Side-chain swaps in a nanobody against an SprT-like protein

The target is an SprT-like domain-containing protein from Acidobacteriota, possibly one domain of it: MTKAALKHHRQRVRRALEYVKKRLKLDHEFVVVAGEPKEQFGLLDIQRSDRGTEDKKTWIVTFDADLVAGETMQALRRHAFHEMLHALTWPLFDETEAAIRRIPDSRVRQEVLSRALDARENIVYDLERKVGPLAFPHLPWNEP

The starting nanobody, numbered sequentially like the target, is: EVQLVESGGGLVQAGGSLRLSCVASGITIRSYEMAWYRQPPGNERDWVATIFGGETDYADSVKGRFTVSRDNAKNTLYLQMNSLEPEDTATYYCWDGDNNIWGQGTLVTVSS

Backbone model:
């Protein structure tokens, strides 16, 4: 992928995030970077940066440029909403993870963490499937 | 059926101008992300310009020389190319970013 095409797709990802941010009246700040999402989480991956204030965090959104190039803007907006749900639920998961880290037995700790991560993903997918069509009725919720 | 058909390519001398057109059918492009790409001989397809709503953006190599626009009444995307250089020689493609649809391309050859 050329440098110019990479710039274009970075802008497309930023536009998708700003669309969701504006629709939901949020004030999140994003830094959009090209890369390979860790552990093959696919198109987009959001992480909290430690550079923000407690009340307003900077979020790092990493995108897979080859996958983004194959996506429509409406699909990117749907994926951006999915990542925003991770950002919105992040404080609850921080508290959950902190509690899990106090478990002294490493096998029990890893078991509980694995189940908590699965539950987080399930909640985010459920919210996406149920709230997404209501909040963004024109996005392609029934497409793969 | 959604189709994009490019036209306006041809042979032009360096320093010259051309205007490319992309006529869309089966969709209304008014609010869509539309772009021009180009593929130089023996190279990969590369981004040239985008229009999305009222905003335009350009690759650094064409900024100041190329202008993307659209006529919503004619459902047509344009690329005005001025101060053409031999390195602008390529097949130019119209792209619909909302549906991920490509035209078949129009060849532009810039001779020195």
């Amino acid at each position: 992928m050329t440098k110019a095409a990479l710039k274009h797709h970075r802008q497309r990802v930023r536009r998708a995030l700003e669309y969701v941010k504006k629709r939901l009246k949020l004030d999140h700040e994003f830094v959009v970077v090209a890369g390979e999402p860790k552990e093959q989480f696919g198109l987009l991956d959001i992480q909290r940066s430690d550079r923000g204030t407690e009340d307003k965090k900077t979020w790092i959104v990493t995108f897979d440029a080859d996958l983004v190039a194959g996506e429509t803007m409406q699909a990117l907006r749907r994926h951006a909403f999915h990542e925003m749900l991770h950002a919105l639920t992040w404080p609850l998961f921080d508290e959950t993870e902190a509690a899990i880290r106090r478990i002294p037995d490493s096998r029990v700790r890893q078991e509980v963490l694995s189940r908590a991560l699965d539950a987080r993903e399930n909640i985010v997918y459920d919210l996406e499937r149920k709230v997404g069509p209501l909040a963004f009725p024109h996005l392609p919720w029934n497409e793969p | 059926e959604v189709q994009l058909v490019e036209s306006g390519g041809g042979l032009v001398q360096a320093g010259g101008s051309l205007r490319l057109s992309c006529v869309a059918s089966g969709i209304t492009i008014r609010s869509y992300e539309m772009a021009w790409y180009r593929q130089p001989p023996g190279n990969e397809r590369d981004w040239v310009a985008t229009i999305f709503g009222g905003e335009t953006d350009y690759a650094d190599s064409v900024k100041g020389r190329f202008t993307v626009s659209r006529d919503n009444a004619k459902n047509t995307l344009y690329l005005q190319m001025n101060s053409l250089e031999p390195e602008d020689t390529a097949t130019y493609y119209c792209w619909d970013g909302d549906n991920n649809i490509w035209g078949q391309g129009t060849l532009v050859t810039v001779s020195s």

All structures and binding effects here are computed, not measured.

Trial 1, E33D+T50I+F52S+N100E, is expected to give a much weaker binder than the start. In CDR1, E33 forms salt bridges with target R12 and R15 and, like T50 in CDR2, hydrogen-bonds to target H8. Binder F52 rests against target R15, and binder N100 bonds to the backbone of target G70. Aspartate has less reach than glutamate and isoleucine has no hydroxyl, so polar contacts may suffer, though the variant cannot be placed reliably.

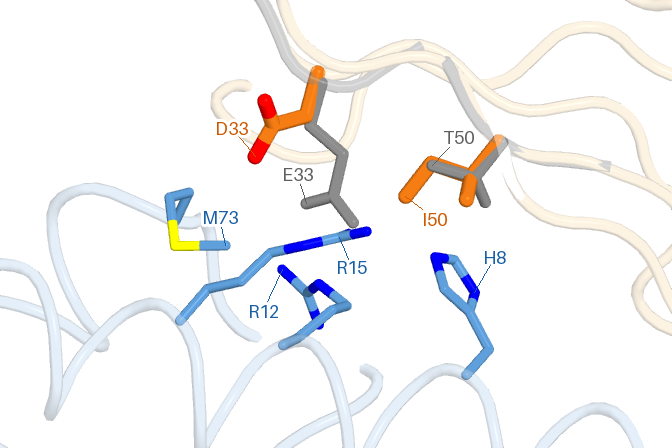
E33D and T50I overlaid on the earlier pose near target H8, R12 and R15, with old side chains gray, new ones orange and target residues blue. Only one of the repeated predictions is pictured each time, with dashes for its possible hydrogen bonds; the text follows the consensus of the predictions, so the two can differ.

Trial 2 makes R30E+S31D+E33D+N99T, and the predicted effect is strongly negative. Binder R30 and S31 have no lasting target contact, and N99 in CDR3 only grazes target T72. No dependable pose emerges. Shortening E33 is again a suspect, and extra acids nearby in CDR1 evidently do not rescue the design.

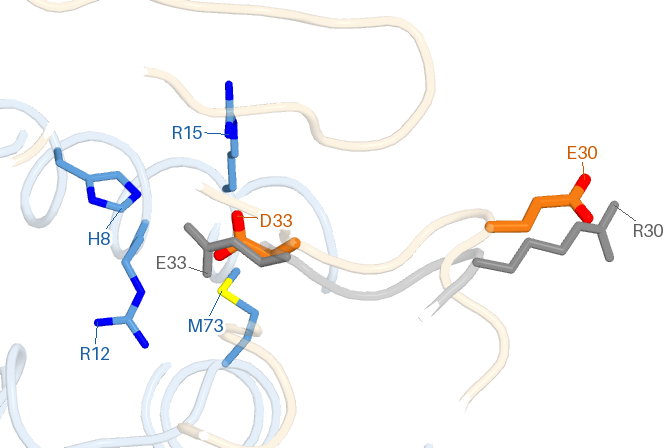
E33D and R30E with target H8, R12 and R15.

In trial 3, G97D alone is computed to be highly unfavorable. G97 in CDR3 makes a backbone-to-backbone hydrogen bond with target M73. Aspartate adds bulk and charge and restricts the backbone, which this version of the nanobody may not accommodate, but its placement is too uncertain to tell.

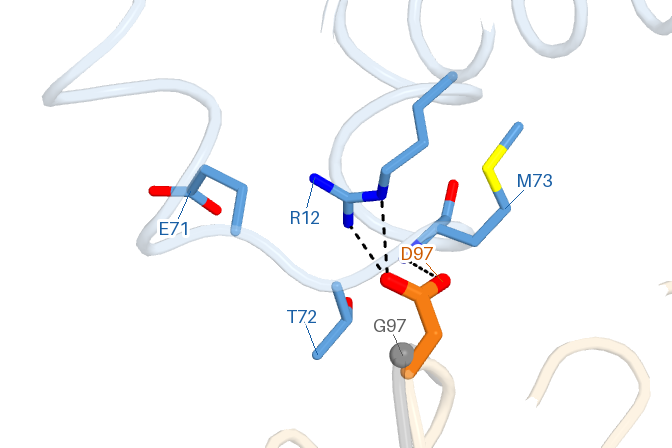
G97D with target R12, T72 and M73.

Trial 4, T50H+D57Q+A59W+N100H, has a large negative predicted effect. Binder T50, D57 and N100 hydrogen-bond to target H8, Q11 and G70 respectively, while binder A59 brushes target A4. Every replacement is larger, so crowding is plausible, although no trustworthy complex shows it.

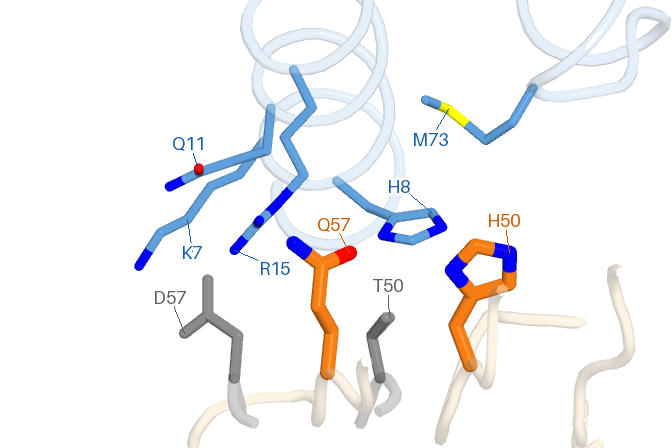
T50H and D57Q with target K7, H8 and Q11.

Trial 5 combines T50S+G97D+N100G, and a far weaker binder is expected. The original residues bond to target H8, M73 and G70 respectively, and the new contacts are unresolved. Serine keeps a hydroxyl and glycine loosens CDR3, but together they fail to make D97 acceptable.

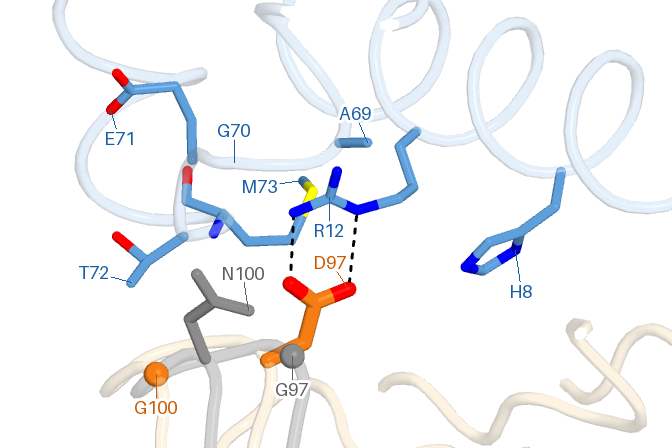
G97D and N100G with target H8, R12, G70 and M73.

For trial 6, S31T+G97D+N100G, the predicted effect is negative. The same two CDR3 residues that bond to the target's backbone are changed, and again the pose is uncertain. The setback is smaller, but keeping binder T50 cannot be separated from adding threonine at the noncontacting position 31.

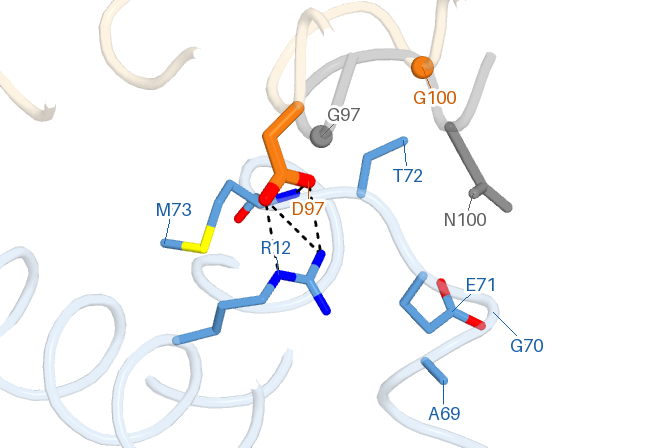
G97D and N100G with target G70, T72 and M73.

Trial 7, E33S+G53D+N100D, is computed to be very unfavorable. Serine cannot replace the salt bridges from binder E33 to target R12 and R15. One new acid falls at CDR2 position 53, which has no stable contact, and the other removes the amide that bonds to target G70. Without a reliable pose, these remain possible causes.

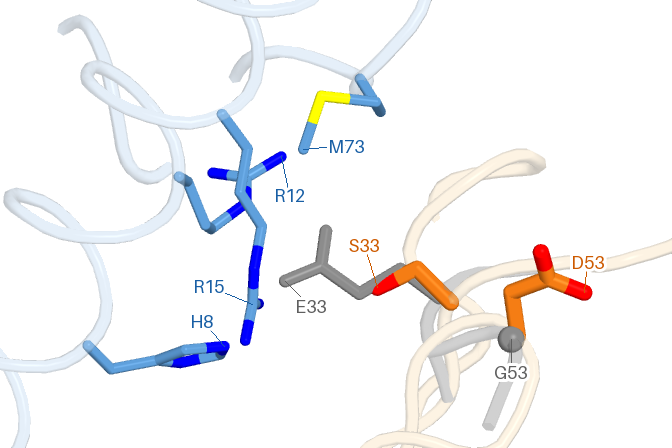
E33S and G53D overlaid on the earlier pose near target H8, R12 and R15.

Trial 8, F52A+G97D+D98N+N99T, is expected to give a stronger binder, and it replaces the start as the incumbent. Binder D97 keeps the backbone pairing with target M73, adds another hydrogen bond to that backbone, and lies against target M73 and R12. It also takes over the salt bridge to target R12 from binder E33. The small A52 still meets target R15, while binder N98 and T99 only skim the surface. Binder K63 comes near target K7, a possible repulsion.

G97D is thus unfavorable alone but part of a favorable set. Perhaps removing the neighboring charge at binder position 98, or the ring at 52, lets it settle, but no variant isolates either change.

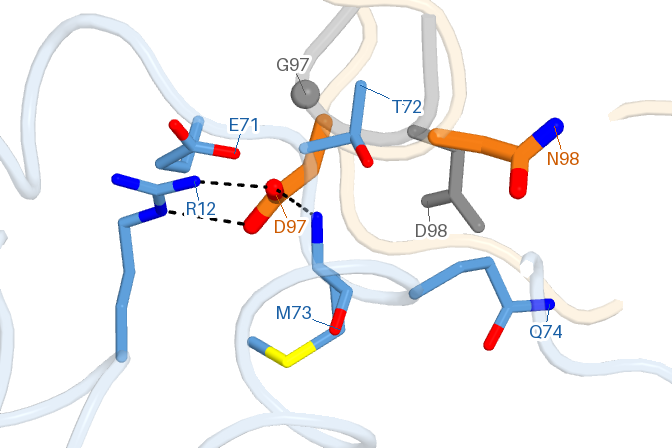
G97D and D98N with target R12, M73 and Q74.

Trial 9 applies E33L+D57R+W95T to this incumbent, with a strongly negative predicted effect. Leucine cannot keep the salt bridge from binder E33 to target R15. Arginine replaces a hydrogen-bond partner of target Q11 with positive charge beside an already basic helix. Threonine lacks the broad ring that W95 in CDR3 lays against target H8 and R12. Any of these could explain why no clear pose forms.

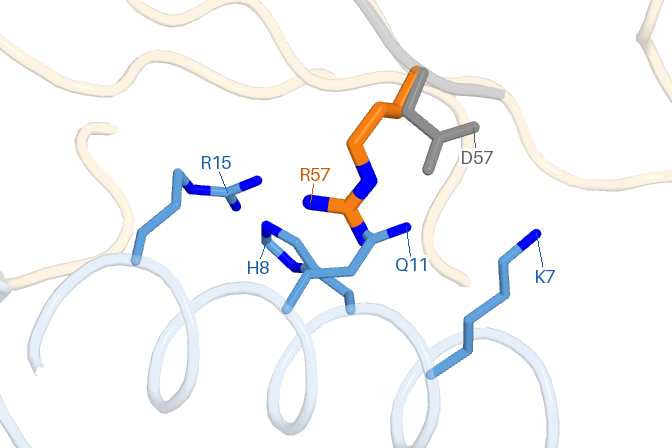
D57R overlaid on the earlier pose near target K7, Q11 and R15.

In trial 10, Y32H is computed to be favorable and joins the incumbent. Neither tyrosine nor histidine at this CDR1 position holds a contact with the target. Elsewhere, binder E33 now nestles against target R15, and binder E55 gains salt bridges to target R14 and R15. The benefit appears indirect, possibly through a shift in how the loops sit.

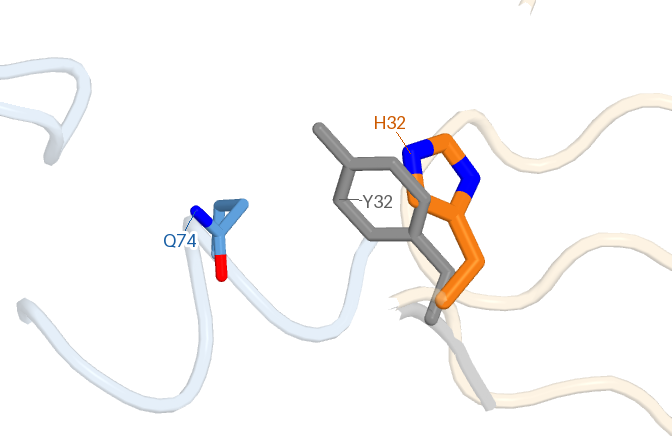
Y32H with target Q74.

Trial 11, E33Y+A52M+D97T, is expected to yield a much weaker binder. In the incumbent, E33 pairs with target R15 and R77, and D97 with target R12. The swaps neutralize both acids and put a longer side chain beside target R15. Lost charge pairing is a likely cause, though the new arrangement cannot be modelled with confidence.

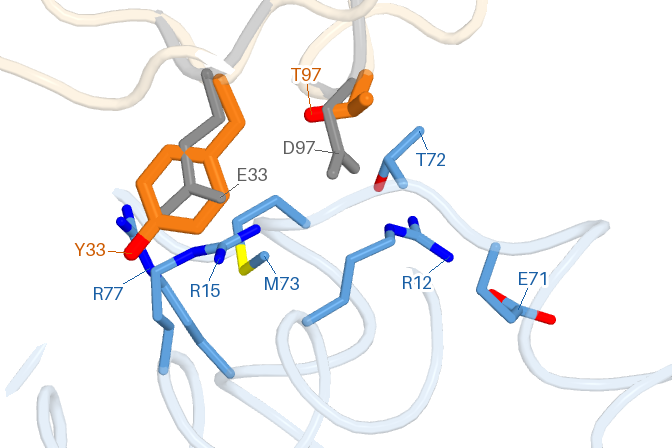
D97T and E33Y overlaid on the earlier pose near target R12, R15, M73 and R77.

Trial 12 makes Y58F+N98H+N100G; the predicted effect is positive, and all three carry forward. Binder H98 sits against target M73 and Q74, which asparagine only grazed. F58 in CDR2 hydrogen-bonds to target K7 through its backbone, so any role of the side chain is presumably indirect. Glycine at binder position 100 gives up little, since N100 by now only brushes target G70 and T72. The credit belongs to the set.

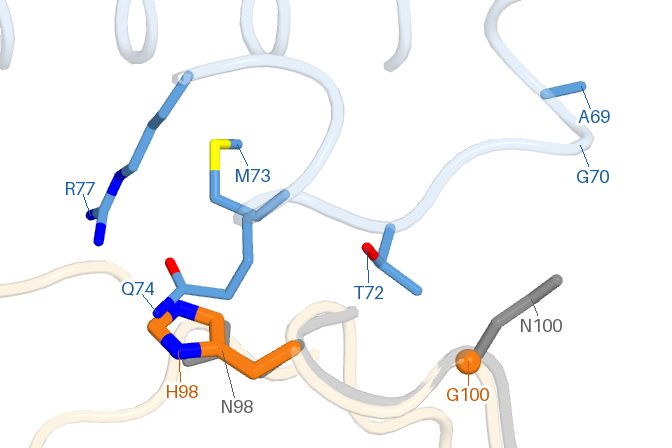
N98H and N100G with target T72, M73 and Q74.

Trial 13, G100Q, is computed to be unfavorable. The glutamine gains a hydrogen bond to the backbone of target E71 and leans on target T72. However, binder E33 loses its packing against target R15 and M73 and its salt bridge to target R77. A local gain in CDR3 seems to cost more valuable contacts in CDR1.

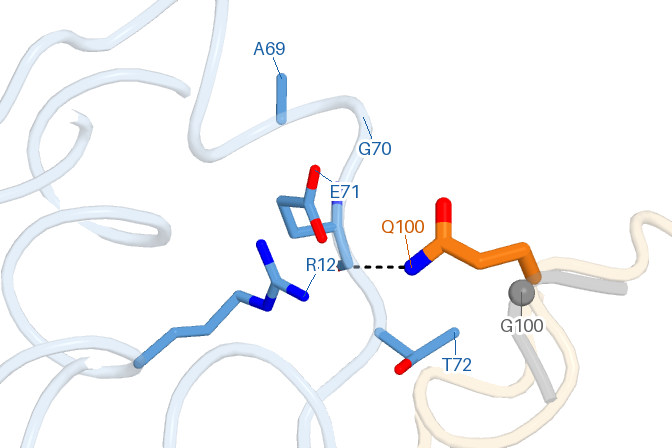
G100Q with target E71 and T72.

Trial 14, A52F+H98D+G100N, restores three starting residues, and a far weaker binder is expected. Binder F52 meets target R15 as alanine does, but binder D98 loses the close fit with target M73 and Q74, and N100 makes only glancing contacts. Target K7 loses both its salt bridge with binder D57 and its bond to binder F58. A new contact between binder E44 and target M1 apparently cannot compensate.

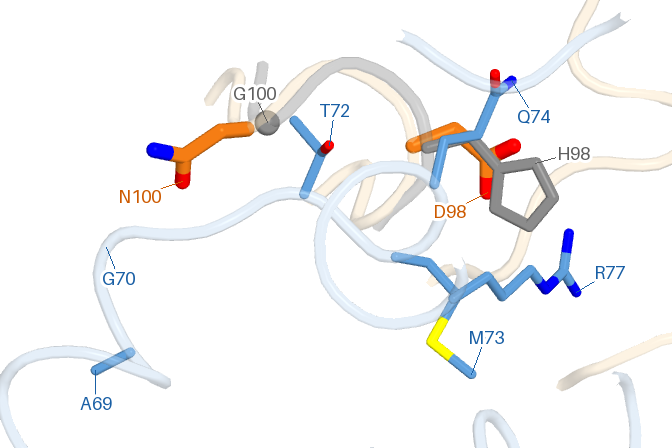
H98D and G100N with target G70, T72, M73 and Q74.

With E33K+T50S+T99S in trial 15, the predicted effect is sharply negative. Lysine puts a positive charge where binder E33 pairs with target R15 and R77, making repulsion the likeliest explanation. The serines are milder changes, at binder positions facing target H8 and T72, but with no settled pose their share is unknown.

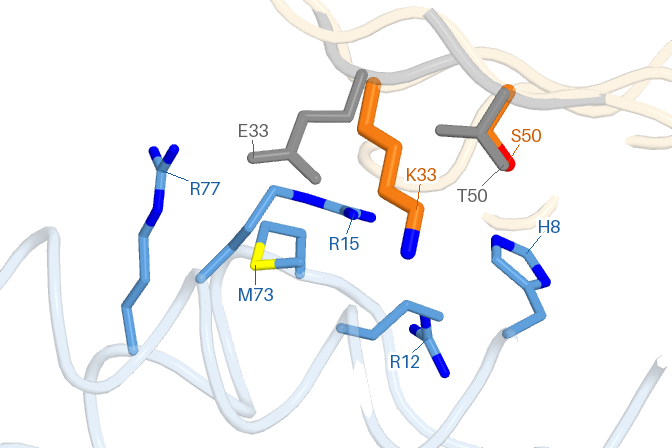
E33K and T50S overlaid on the earlier pose near target H8, R15 and R77.

In trial 16, D97P is computed to be highly unfavorable. Proline has neither a carboxylate to pair with target R12 nor a backbone NH, and its rigid ring could distort the pairing with target M73. The variant has no reliable pose, but this single swap shows how sensitive the position is.

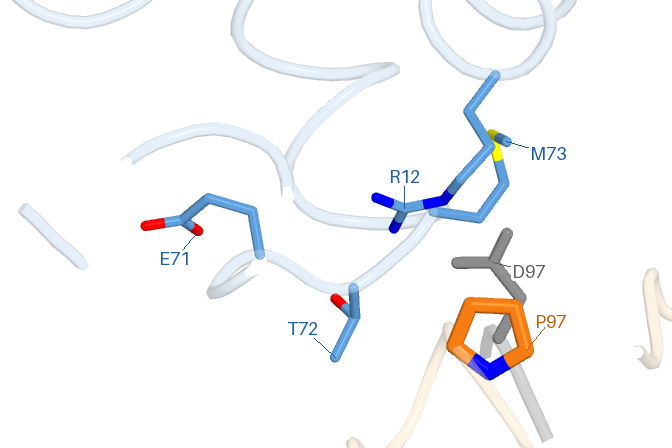
D97P overlaid on the earlier pose near target R12 and M73.

The best design is the incumbent from trial 12, carrying Y32H+F52A+Y58F+G97D+D98H+N99T+N100G. Its interface is confidently modelled, and it is expected to be a much stronger binder than the start.

Its sequence is: EVQLVESGGGLVQAGGSLRLSCVASGITIRSHEMAWYRQPPGNERDWVATIAGGETDFADSVKGRFTVSRDNAKNTLYLQMNSLEPEDTATYYCWDDHTGIWGQGTLVTVSS

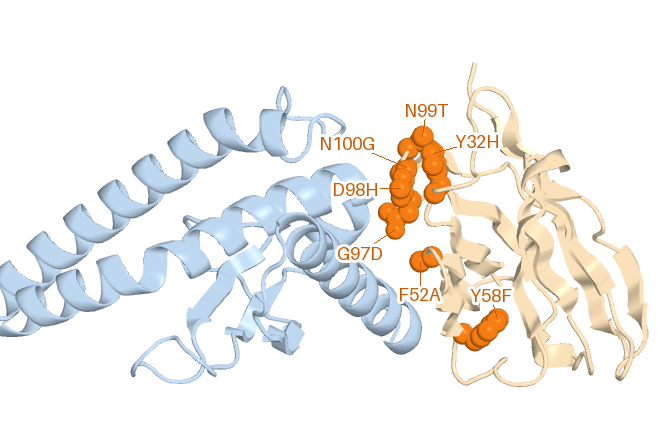
The final complex, with the target pale blue, the binder pale orange and side chains that differ from the start as orange spheres.

The predictions favor a binder that meets this target's basic helices with well-placed acids: E33 for target R15 and R77, D97 for target R12, and D57 and D60 for target K7. Around target H8, the favored design keeps aromatic Y37, W47 and W95 and the hydroxyl of T50, while framework E44 and D46 hold target T2. CDR3 pairs with the backbone of target M73 and sets H98 against target M73 and Q74. Small residues at binder positions 52 and 100 suit this arrangement, as does H32, and D97 appears in a favorable change only alongside the swaps at 52, 98 and 99.

The predictions argue against proline at binder position 97, glutamine at 100, and the combinations that shorten, neutralize or reverse the acid at 33 or replace T50, D57 or W95. They favor judging each new contact by what happens to the rest of the interface.